Mutations in a nanobody against a bacterial response regulator

The target is a two-component system response regulator from Methylotenera, and the sequence used may be a single domain of it. Proteins of this family typically relay a signal when one of their aspartates is phosphorylated.

The target sequence is: MACKLLIVDDNPEVCNLLKLTLAGDAYELKEVSNGVDALNAIKAWRPNIVLLDIMMPGEMNGFQVCKAVKNDPYLKHTYIALLTGKGQVKDIHQGADVGADTYLIKPFSPMVLKTLLARLTQDINFKLF

The site considered here combines several surfaces. Its strand residues, Tyr79 and Thr102 to Ile105, offer exposed backbone and greasy side chains. Next to them lie a loop with Phe108 and Ser109 and a helix with Val112, Thr115, Leu116 and Arg119. Charge is scattered around the edges, with Asp97, Asp101 and Asp123 negative and Lys70, Lys76 and Lys127 positive.

The binder is a nanobody of 125 residues, numbered here straight along the chain, whose three loops, CDR1 to CDR3, can contact a target.

The starting sequence is: EVQLVESGGGLVQPGGSLRLSCAASGFTVDNHLMAWFRQAPGKEREGVSGIKSVYGSTYYADSVKGRFTISSDNAKNTVYLQMNSLRPEDTAVYYCARIDIVYSPDNGGSPEYYWGKGTLVTVSS

Predicted structure:
Amino acid sequence: MACKLLIVDDNPEVCNLLKLTLAGDAYELKEVSNGVDALNAIKAWRPNIVLLDIMMPGEMNGFQVCKAVKNDPYLKHTYIALLTGKGQVKDIHQGADVGADTYLIKPFSPMVLKTLLARLTQDINFKLF
Amino acid sequence: EVQLVESGGGLVQPGGSLRLSCAASGFTVDNHLMAWFRQAPGKEREGVSGIKSVYGSTYYADSVKGRFTISSDNAKNTVYLQMNSLRPEDTAVYYCARIDIVYSPDNGGSPEYYWGKGTLVTVSS
Repeated sequence: MACKLLIVDDNPEVCNLLKLTLAGDAYELKEVSNGVDALNAIKAWRPNIVLLDIMMPGEMNGFQVCKAVKNDPYLKHTYIALLTGKGQVKDIHQGADVGADTYLIKPFSPMVLKTLLARLTQDINFKLF
Repeated sequence: EVQLVESGGGLVQPGGSLRLSCAASGFTVDNHLMAWFRQAPGKEREGVSGIKSVYGSTYYADSVKGRFTISSDNAKNTVYLQMNSLRPEDTAVYYCARIDIVYSPDNGGSPEYYWGKGTLVTVSS
């Protein structure tokens, strides 16, 4: 069974990099470019993993999407990795307040992304003790 | 503001039991990796047990498996460590922690810790 992974970023170059990095892996991929479309896709498609950019134009940024997902008892088990940029301490604290599972600081490499995804299903977070 | 407040430490005889509590505020414990660490005098802080209750995942260090149980009460936003069959080597300050994993361009993943102030457990006859 393929793991469903939603890419949420308004920058098409980031989306293309993510798709190329994950090509040939066992993921079913979809992408959206704004927060409202992201929340709608999460509700309808029920991805297992969401790569969620924080800074998106429009009605909902990534923090607002994450908060909405994590406050919904039917969606809160969705794994959310926030894509963050400069000023990371404030973004990490705010992301944690809304319930994000992990953070990926831009610019990121294919190796960092693959390392994150390899850890998700293996409870590997506890090995960082 | 993230705050973690431990309680339930004290003096107990070998073979006894204690239950530690970690009351959290500023975030919801069920969405986060929560853990207990301990630090004995003269030693480095070490991981004891962890829980991520939204996924139903728990972890125990080998030295405490079968004796300690981590749990959460999400309605009270509180994480517990039930410690049974206590031994003198379990004497330590016990810390509650929230662990955030941050991936950066320079490394594959780094933990970021939010620590409580600790509660002292002394196991002595």

Nothing here was measured in a laboratory: the structures are computed, and each effect was called from how favorably a structure prediction model judged the interface. Each mutant was compared with the working design, meaning the best one so far.

The first mutant was Y59M/R98V/S104W, with one mutation in CDR2 and two in CDR3. In the starting design none of the three residues had a contact that could be relied on, because the model did not settle on a way for the nanobody to sit. Making Y59M/R98V/S104W in this binder was predicted to lower binding to the target, and the starting design was kept. The mutant had no dependable placement either, so the contacts cannot explain the drop or divide it among the three mutations.

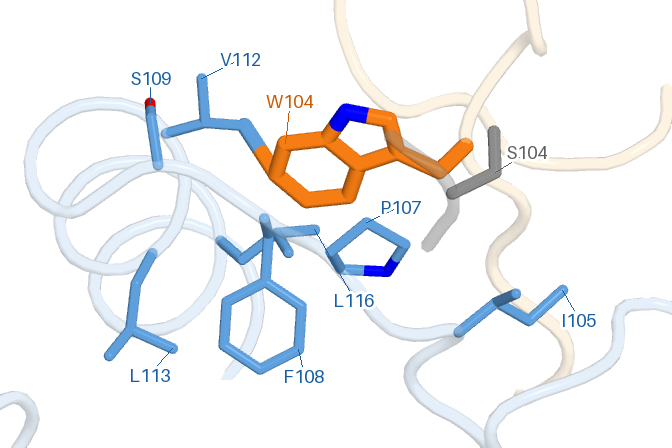
Close-up of S104W, with the old side chain in gray, the new one in orange and target residues including Ile105, Phe108, Val112 and Leu116 in blue. Dashes in these pictures mark polar contacts in a single prediction; a bond that most other predictions lack is treated as absent in the text.

The next mutation, P105D, was also in CDR3. Pro105 had no trustworthy contact in the starting design. It seemed, from the prediction, that the P105D variant bound the target more strongly than the running best, and it became the working design. Asp105 was now modelled against the target's Phe108 and Ser109, with hydrogen bonds to both the side chain and the backbone of Ser109. A likely reason is that aspartate can accept hydrogen bonds from this polar loop, which the side chain of proline cannot do.

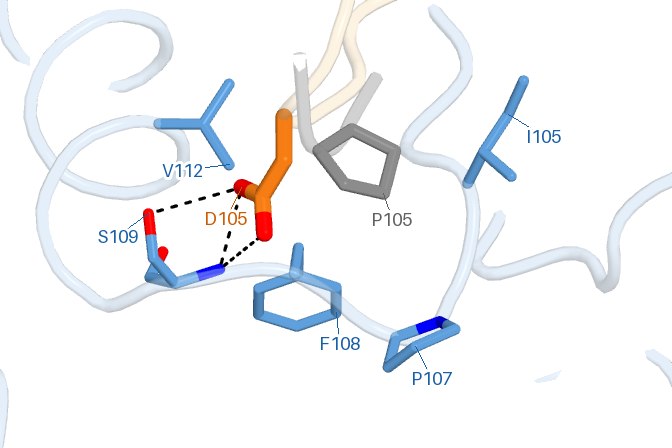
Close-up of P105D beside target residues Ile105, Pro107, Phe108, Ser109 and Val112.

D105M then replaced that aspartate, which had been touching Phe108 and hydrogen bonding to Ser109 of the target. D105M: a worse binder, by prediction. The working design kept Asp105. With methionine the model no longer placed the interface with any certainty. Methionine is greasy and uncharged, so it probably could not replace the hydrogen bonds to Ser109.

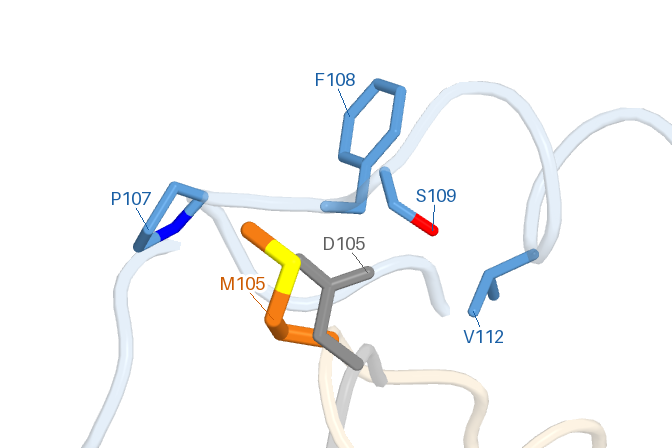
Close-up of D105M beside target residues Pro107, Phe108, Ser109 and Val112.

H32N/S57R/G108L changed one residue in each loop. All three old residues made only marginal contact with the target: His32 with Gly99, Ser57 with Phe126, and Gly108 with Arg119. Making H32N/S57R/G108L was predicted to raise binding to the target, and the triple mutant became the working design. Asn32 now hydrogen bonded to the backbone of Ala96, Arg57 formed a salt bridge with Asp123, and Leu108 lay against Met111 and Val112 while its backbone hydrogen bonded to Arg119. The binder's Asn31 also gained a contact with Gly99, while Val54 lost one with His77. Each new side chain plausibly suits its neighbors, but the three were not tested apart, so the gain belongs to the set.

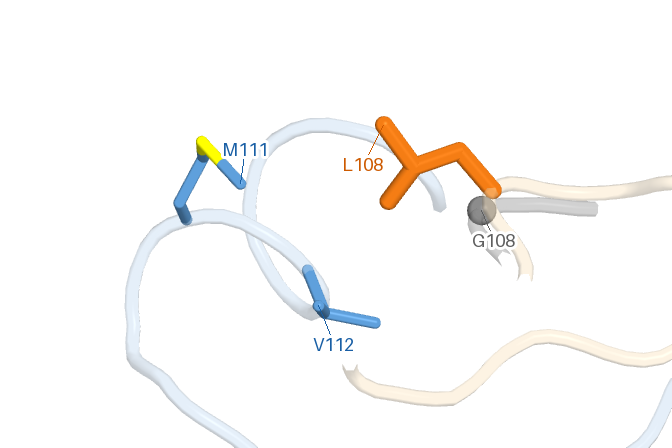
Close-up of G108L beside target residues Met111 and Val112.

N32W returned to CDR1, where the side chain of Asn32 hydrogen bonded to the backbone of the target's Ala96. It seemed that the N32W variant would bind the target less strongly than the running best, so Asn32 stayed. No dependable contact was modelled for Trp32. The large aromatic ring probably could not stand in for a small polar side chain at this spot.

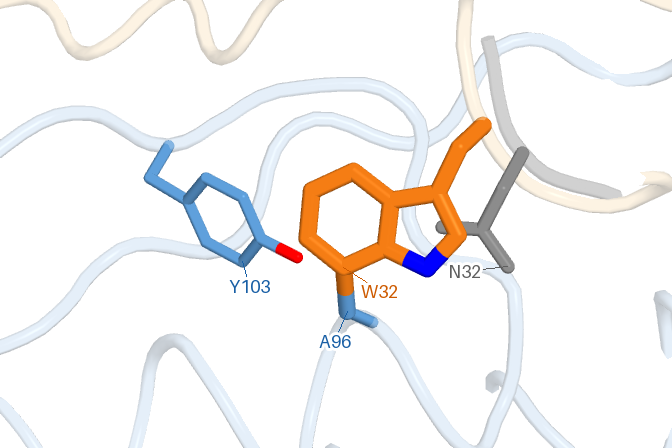
Close-up of N32W beside target residues Ala96 and Tyr103.

R98G removed a whole side chain at the start of CDR3. In the working design Arg98 lightly touched Ala96 and Asp97 of the target. R98G: a much worse binder, by prediction, and the mutation was dropped. The model lost its hold on how the two proteins fit together. Glycine has no side chain to offer, so the likely cost was a positive charge close to the negative Asp97.

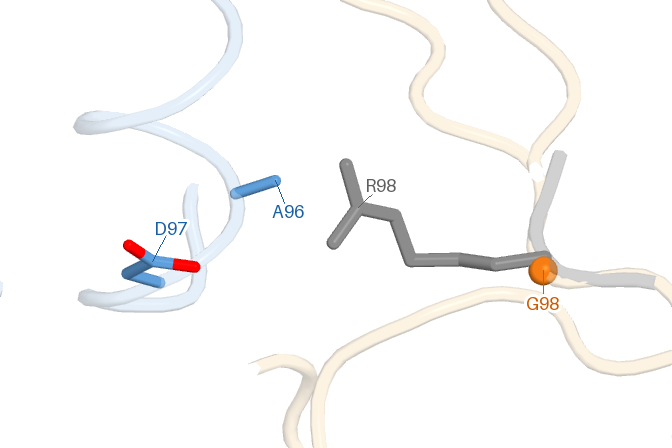
Close-up of R98G laid onto the earlier design's pose, beside target residues Ala96 and Asp97.

V54S/D105N/G109P changed one residue in CDR2 and two in CDR3. Val54 packed against the target's Lys76, and its backbone hydrogen bonded to His77. Asp105 lay against Phe108 and Val112 and hydrogen bonded to Ser109, while Gly109 only grazed Arg119 and Leu128. Making V54S/D105N/G109P was predicted to lower binding to the target by a large margin, and the working design stood. None of the three new residues had a dependable contact. Asparagine lacks the negative charge of aspartate, which may have mattered at 105, but the trial cannot say which mutation did the harm.

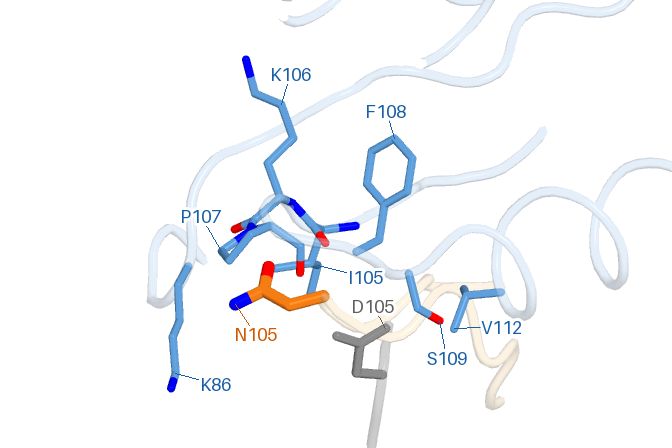
Close-up of D105N laid onto the earlier design's pose, beside target residues including Lys106, Phe108, Ser109 and Val112.

S104F enlarged a small CDR3 residue that rested against the target's Ile105. It seemed that the S104F variant would bind less strongly than the running best, and Ser104 was retained. The phenylalanine had no reliable contact in the model. Although Ile105 is greasy, there may be too little room beside it for a large ring.

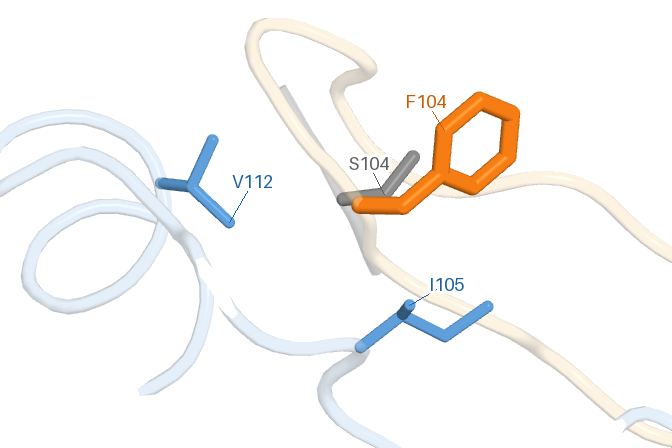
Close-up of S104F beside target residues Ile105 and Val112.

S104I put a branched, greasy side chain at the same position, again in place of the serine touching Ile105. S104I: a far worse binder, by prediction, so Ser104 remained. Once more the model gave no settled interface. Isoleucine is smaller than phenylalanine yet fared worse, so size alone does not rank the two, though both are bulkier than serine.

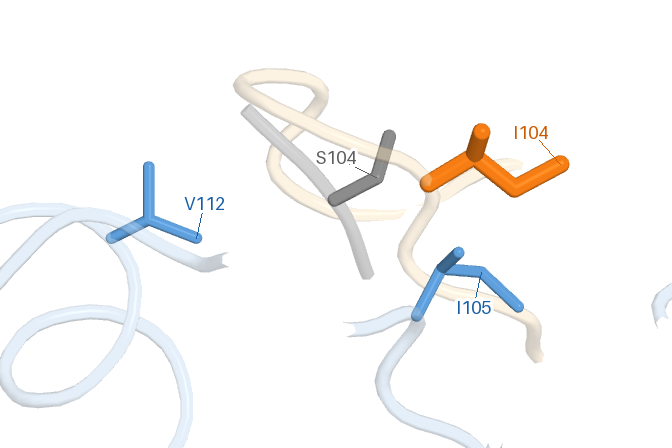
Close-up of S104I beside target residues Ile105 and Val112.

Y103R changed the middle of CDR3. The binder's Tyr103 shared backbone hydrogen bonds with the target's own Tyr103 and with Ile105, while packing against Thr115, Leu116 and Arg119. Making Y103R was predicted to lower binding to the target severely, and the tyrosine was kept. No dependable contacts were left. Arginine gives up the aromatic ring and brings a positive charge near the target's Arg119, which probably repels it.

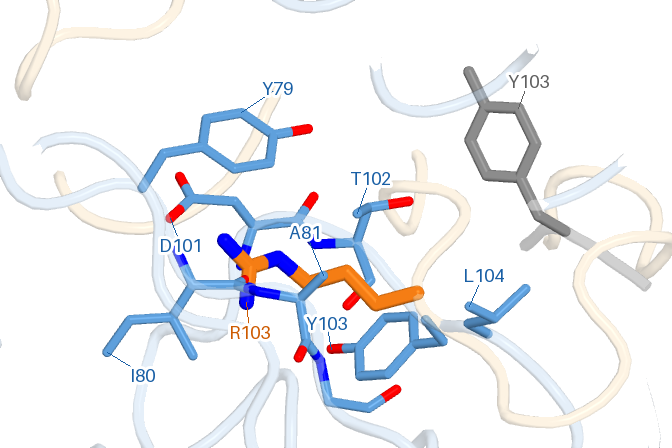
Close-up of Y103R laid onto the earlier design's pose, beside target residues including Tyr79, Asp101, Thr102 and Tyr103.

V102I was a gentle change, one carbon larger, at a CDR3 residue packed against Ile92, Tyr103 and Ile105 of the target. It seemed that the V102I variant would bind the target about as strongly as the running best, so the working design kept Val102. Ile102 touched the same three residues, and the binder's Asn31 gained a contact with Lys70. Both side chains are greasy and similar in shape, which fits the even result.

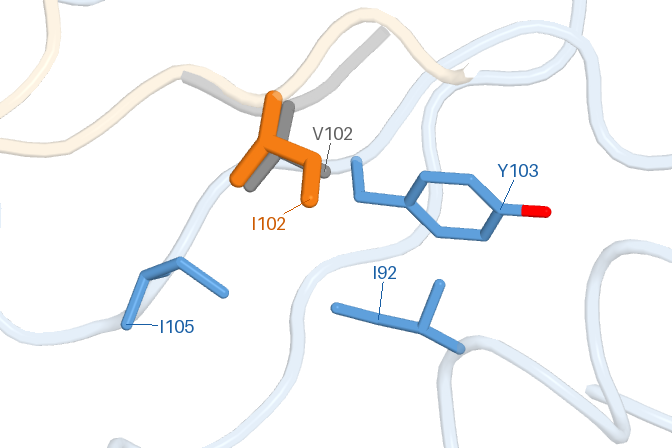
Close-up of V102I beside target residues Ile92, Tyr103 and Ile105.

Y103M tried a flexible, greasy side chain in place of the binder's Tyr103, which still had its backbone hydrogen bonds and its packing on Thr115, Leu116 and Arg119. Y103M: a worse binder, by prediction, and it was not carried forward. Met103 kept the backbone hydrogen bonds and the contacts with Thr115 and Leu116 but lost Arg119. Elsewhere Leu33 of the binder reached Asn125 and Ile101 reached Thr102, without making up the difference. An aromatic ring can stack on arginine's charged end, and methionine has none, which may be the reason.

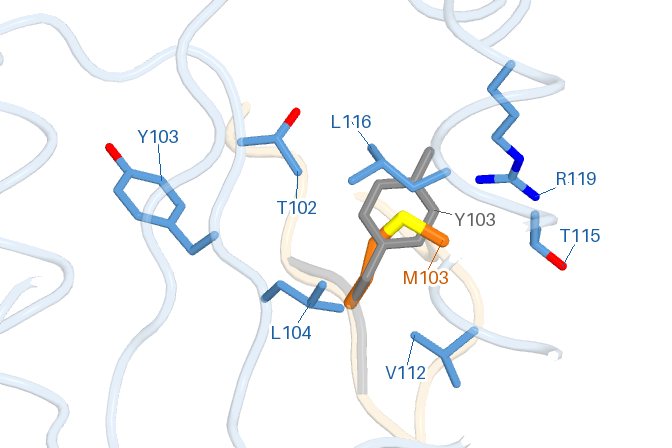
Close-up of Y103M beside target residues including Tyr103, Thr115, Leu116 and Arg119.

V102I/Y103Q/Y114S combined three CDR3 mutations. Val102 and Tyr103 held the contacts already described, and Tyr114 packed against the target's His93 and hydrogen bonded to it. Making V102I/Y103Q/Y114S was predicted to lower binding to the target greatly, and the working design did not change. The modelled interface was lost. V102I alone had made no difference, so suspicion falls on Y103Q, Y114S or the two together. Both replace an aromatic ring with a smaller polar group, and the trial does not separate them.

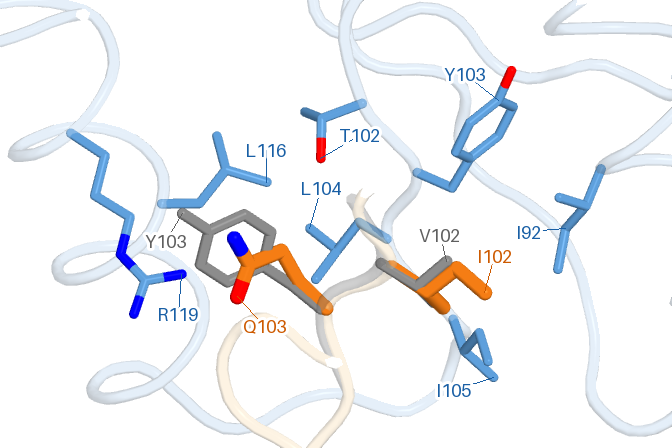
Close-up of Y103Q and V102I beside target residues including Ile92, Tyr103, Ile105, Leu116 and Arg119.

G109A added a single methyl group to a CDR3 glycine that only brushed Arg119 and Leu128 of the target. It seemed that the G109A variant would bind about as strongly as the running best, and Gly109 was kept. Ala109 still grazed Arg119. The neighboring Leu108 gained a contact with Thr115 but lost its backbone hydrogen bond to Arg119. So small a change at the margin of the interface would be expected to matter little.

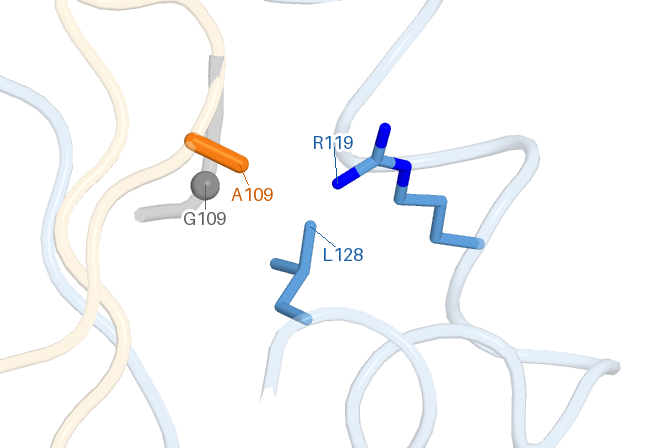
Close-up of G109A beside target residues Arg119 and Leu128.

P111L altered a CDR3 residue that had no steady contact with the target. P111L: a better binder, by prediction, and it became the working design. Leu111 now packed against Lys127. The binder's Asn31 exchanged Gly99 for Lys70, and Phe37 lost its contact with Phe129. Leucine can lie against the greasy stem of a lysine, which is a plausible source of the gain.

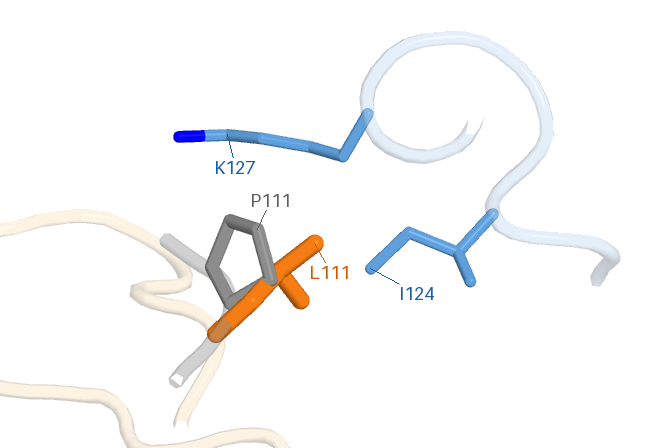
Close-up of P111L beside target residues Ile124 and Lys127.

I101T replaced a greasy CDR3 residue with a smaller polar one. The backbone of Ile101 hydrogen bonded to the target's Thr102 and Tyr103. Making I101T was predicted to lower binding to the target, so Ile101 stayed. Thr101 kept both backbone hydrogen bonds, while Val54 in CDR2 lost its own to His77. That distant loss is the only change seen, and the contacts do not show why a mutation at 101 should cause it.

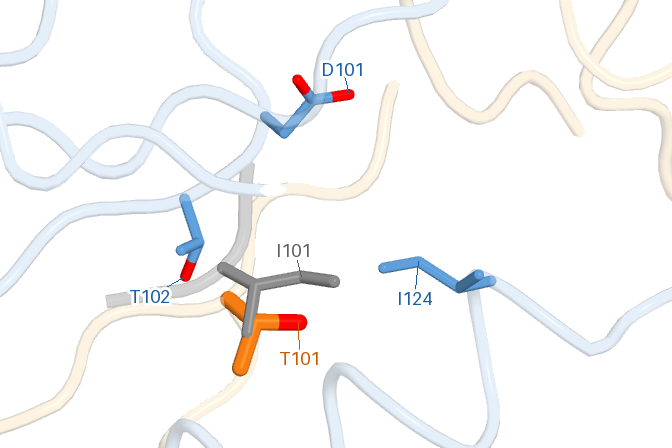
Close-up of I101T beside target residues Asp101, Thr102 and Ile124.

D100S took a negative charge out of CDR3, where Asp100 packed against the target's Tyr103. It seemed, from the prediction, that the D100S variant bound the target far more strongly than the running best, and it became the working design. Ser100 touched the same tyrosine. Arg57 gained a contact with Thr121 and Glu112 one with Ile92, while Tyr114 lost its hydrogen bond to His93. These shifts hardly account for so large a gain. Removing a negative charge from a region that includes the target's Asp97 and Asp101 may have helped.

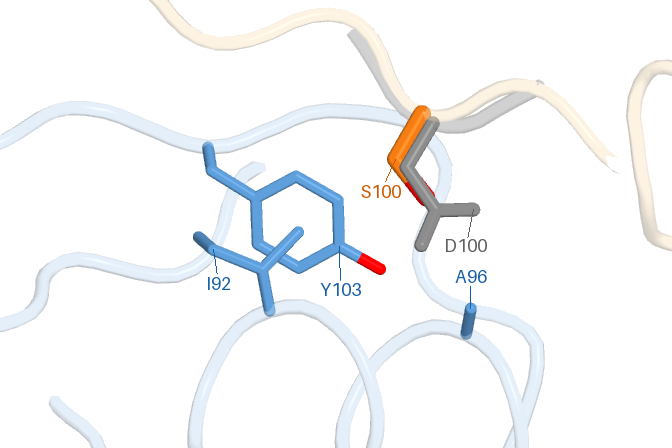
Close-up of D100S beside target residues Ile92, Ala96 and Tyr103.

R98S/Y103H/G109S again changed three CDR3 residues. Arg98 now packed on Ala96 and formed a salt bridge with Asp97, the binder's Tyr103 kept its backbone hydrogen bonds and its packing on Leu116 and Arg119, and Gly109 had no steady contact. R98S/Y103H/G109S: a far worse binder, by prediction, and it was set aside. The model no longer gave a dependable interface. Serine cannot form the salt bridge to Asp97, which agrees with the earlier loss from R98G, but the share due to each mutation is unknown.

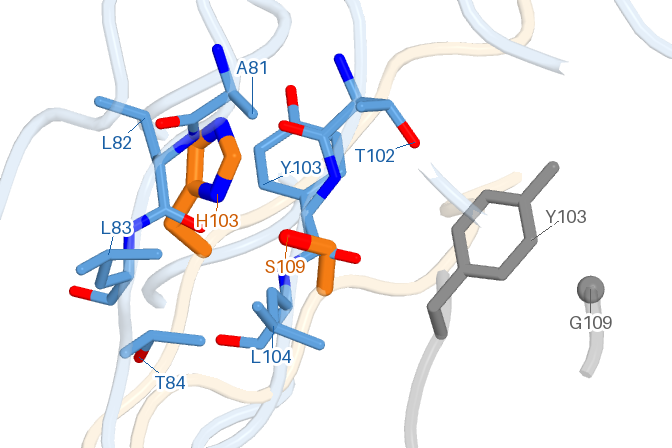
Close-up of Y103H and G109S laid onto the earlier design's pose, beside target residues including Leu82, Thr102, Tyr103 and Leu104.

The best design overall was therefore the D100S mutant, which also carried H32N, S57R, P105D, G108L and P111L. It was predicted to bind far better than the starting design, through an interface the model placed with confidence.

The final sequence is: EVQLVESGGGLVQPGGSLRLSCAASGFTVDNNLMAWFRQAPGKEREGVSGIKSVYGRTYYADSVKGRFTISSDNAKNTVYLQMNSLRPEDTAVYYCARISIVYSDDNLGSLEYYWGKGTLVTVSS

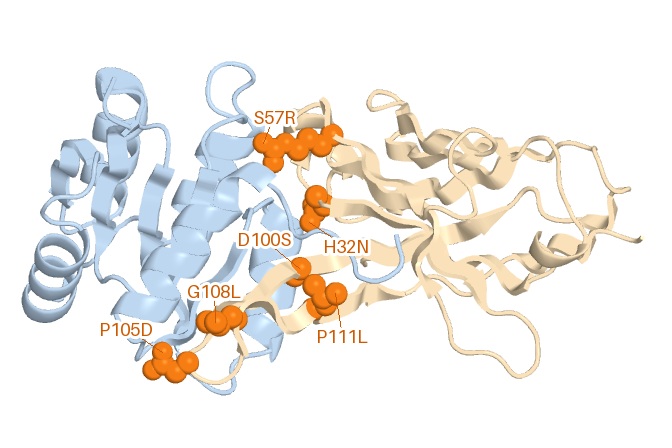
The whole final complex, with the target in pale blue, the binder in pale orange and the side chains that differ from the start as orange spheres.

For this target, the predictions favor a binder whose CDR3 runs along the strand at Thr102 to Ile105, held by backbone hydrogen bonds from Ile101 and Tyr103. Position 103 wants an aromatic tyrosine: methionine alone weakened the predicted binding, arginine alone did so severely, and glutamine and histidine appeared only in mutants that failed with other mutations. Position 102 wants a greasy side chain, and valine and isoleucine served equally well. Position 104 wants something small, since phenylalanine and isoleucine both cost predicted binding.

Charge needs to be matched to place. Arginine at 98 suits Asp97, and its loss was costly when tested alone. Aspartate at 105 suits the loop at Ser109, where proline and methionine were both poorer. At 100, serine was strongly preferred to aspartate, although the contacts do not make the reason plain. In CDR1, asparagine at 32 was favored over tryptophan.

Other lessons are less certain. Arginine at 57 and leucine at 108 arrived together with Asn32, so their separate worth is unknown. Leucine at 111 improved on proline, yet its contact with Lys127 was not among those of the final model. Isoleucine at 101 was better than threonine, and 109 accepted glycine or alanine alike. What the predictions advise against is bulk at 104, a positive charge at 103, and the loss of the charged side chains at 98 and 105.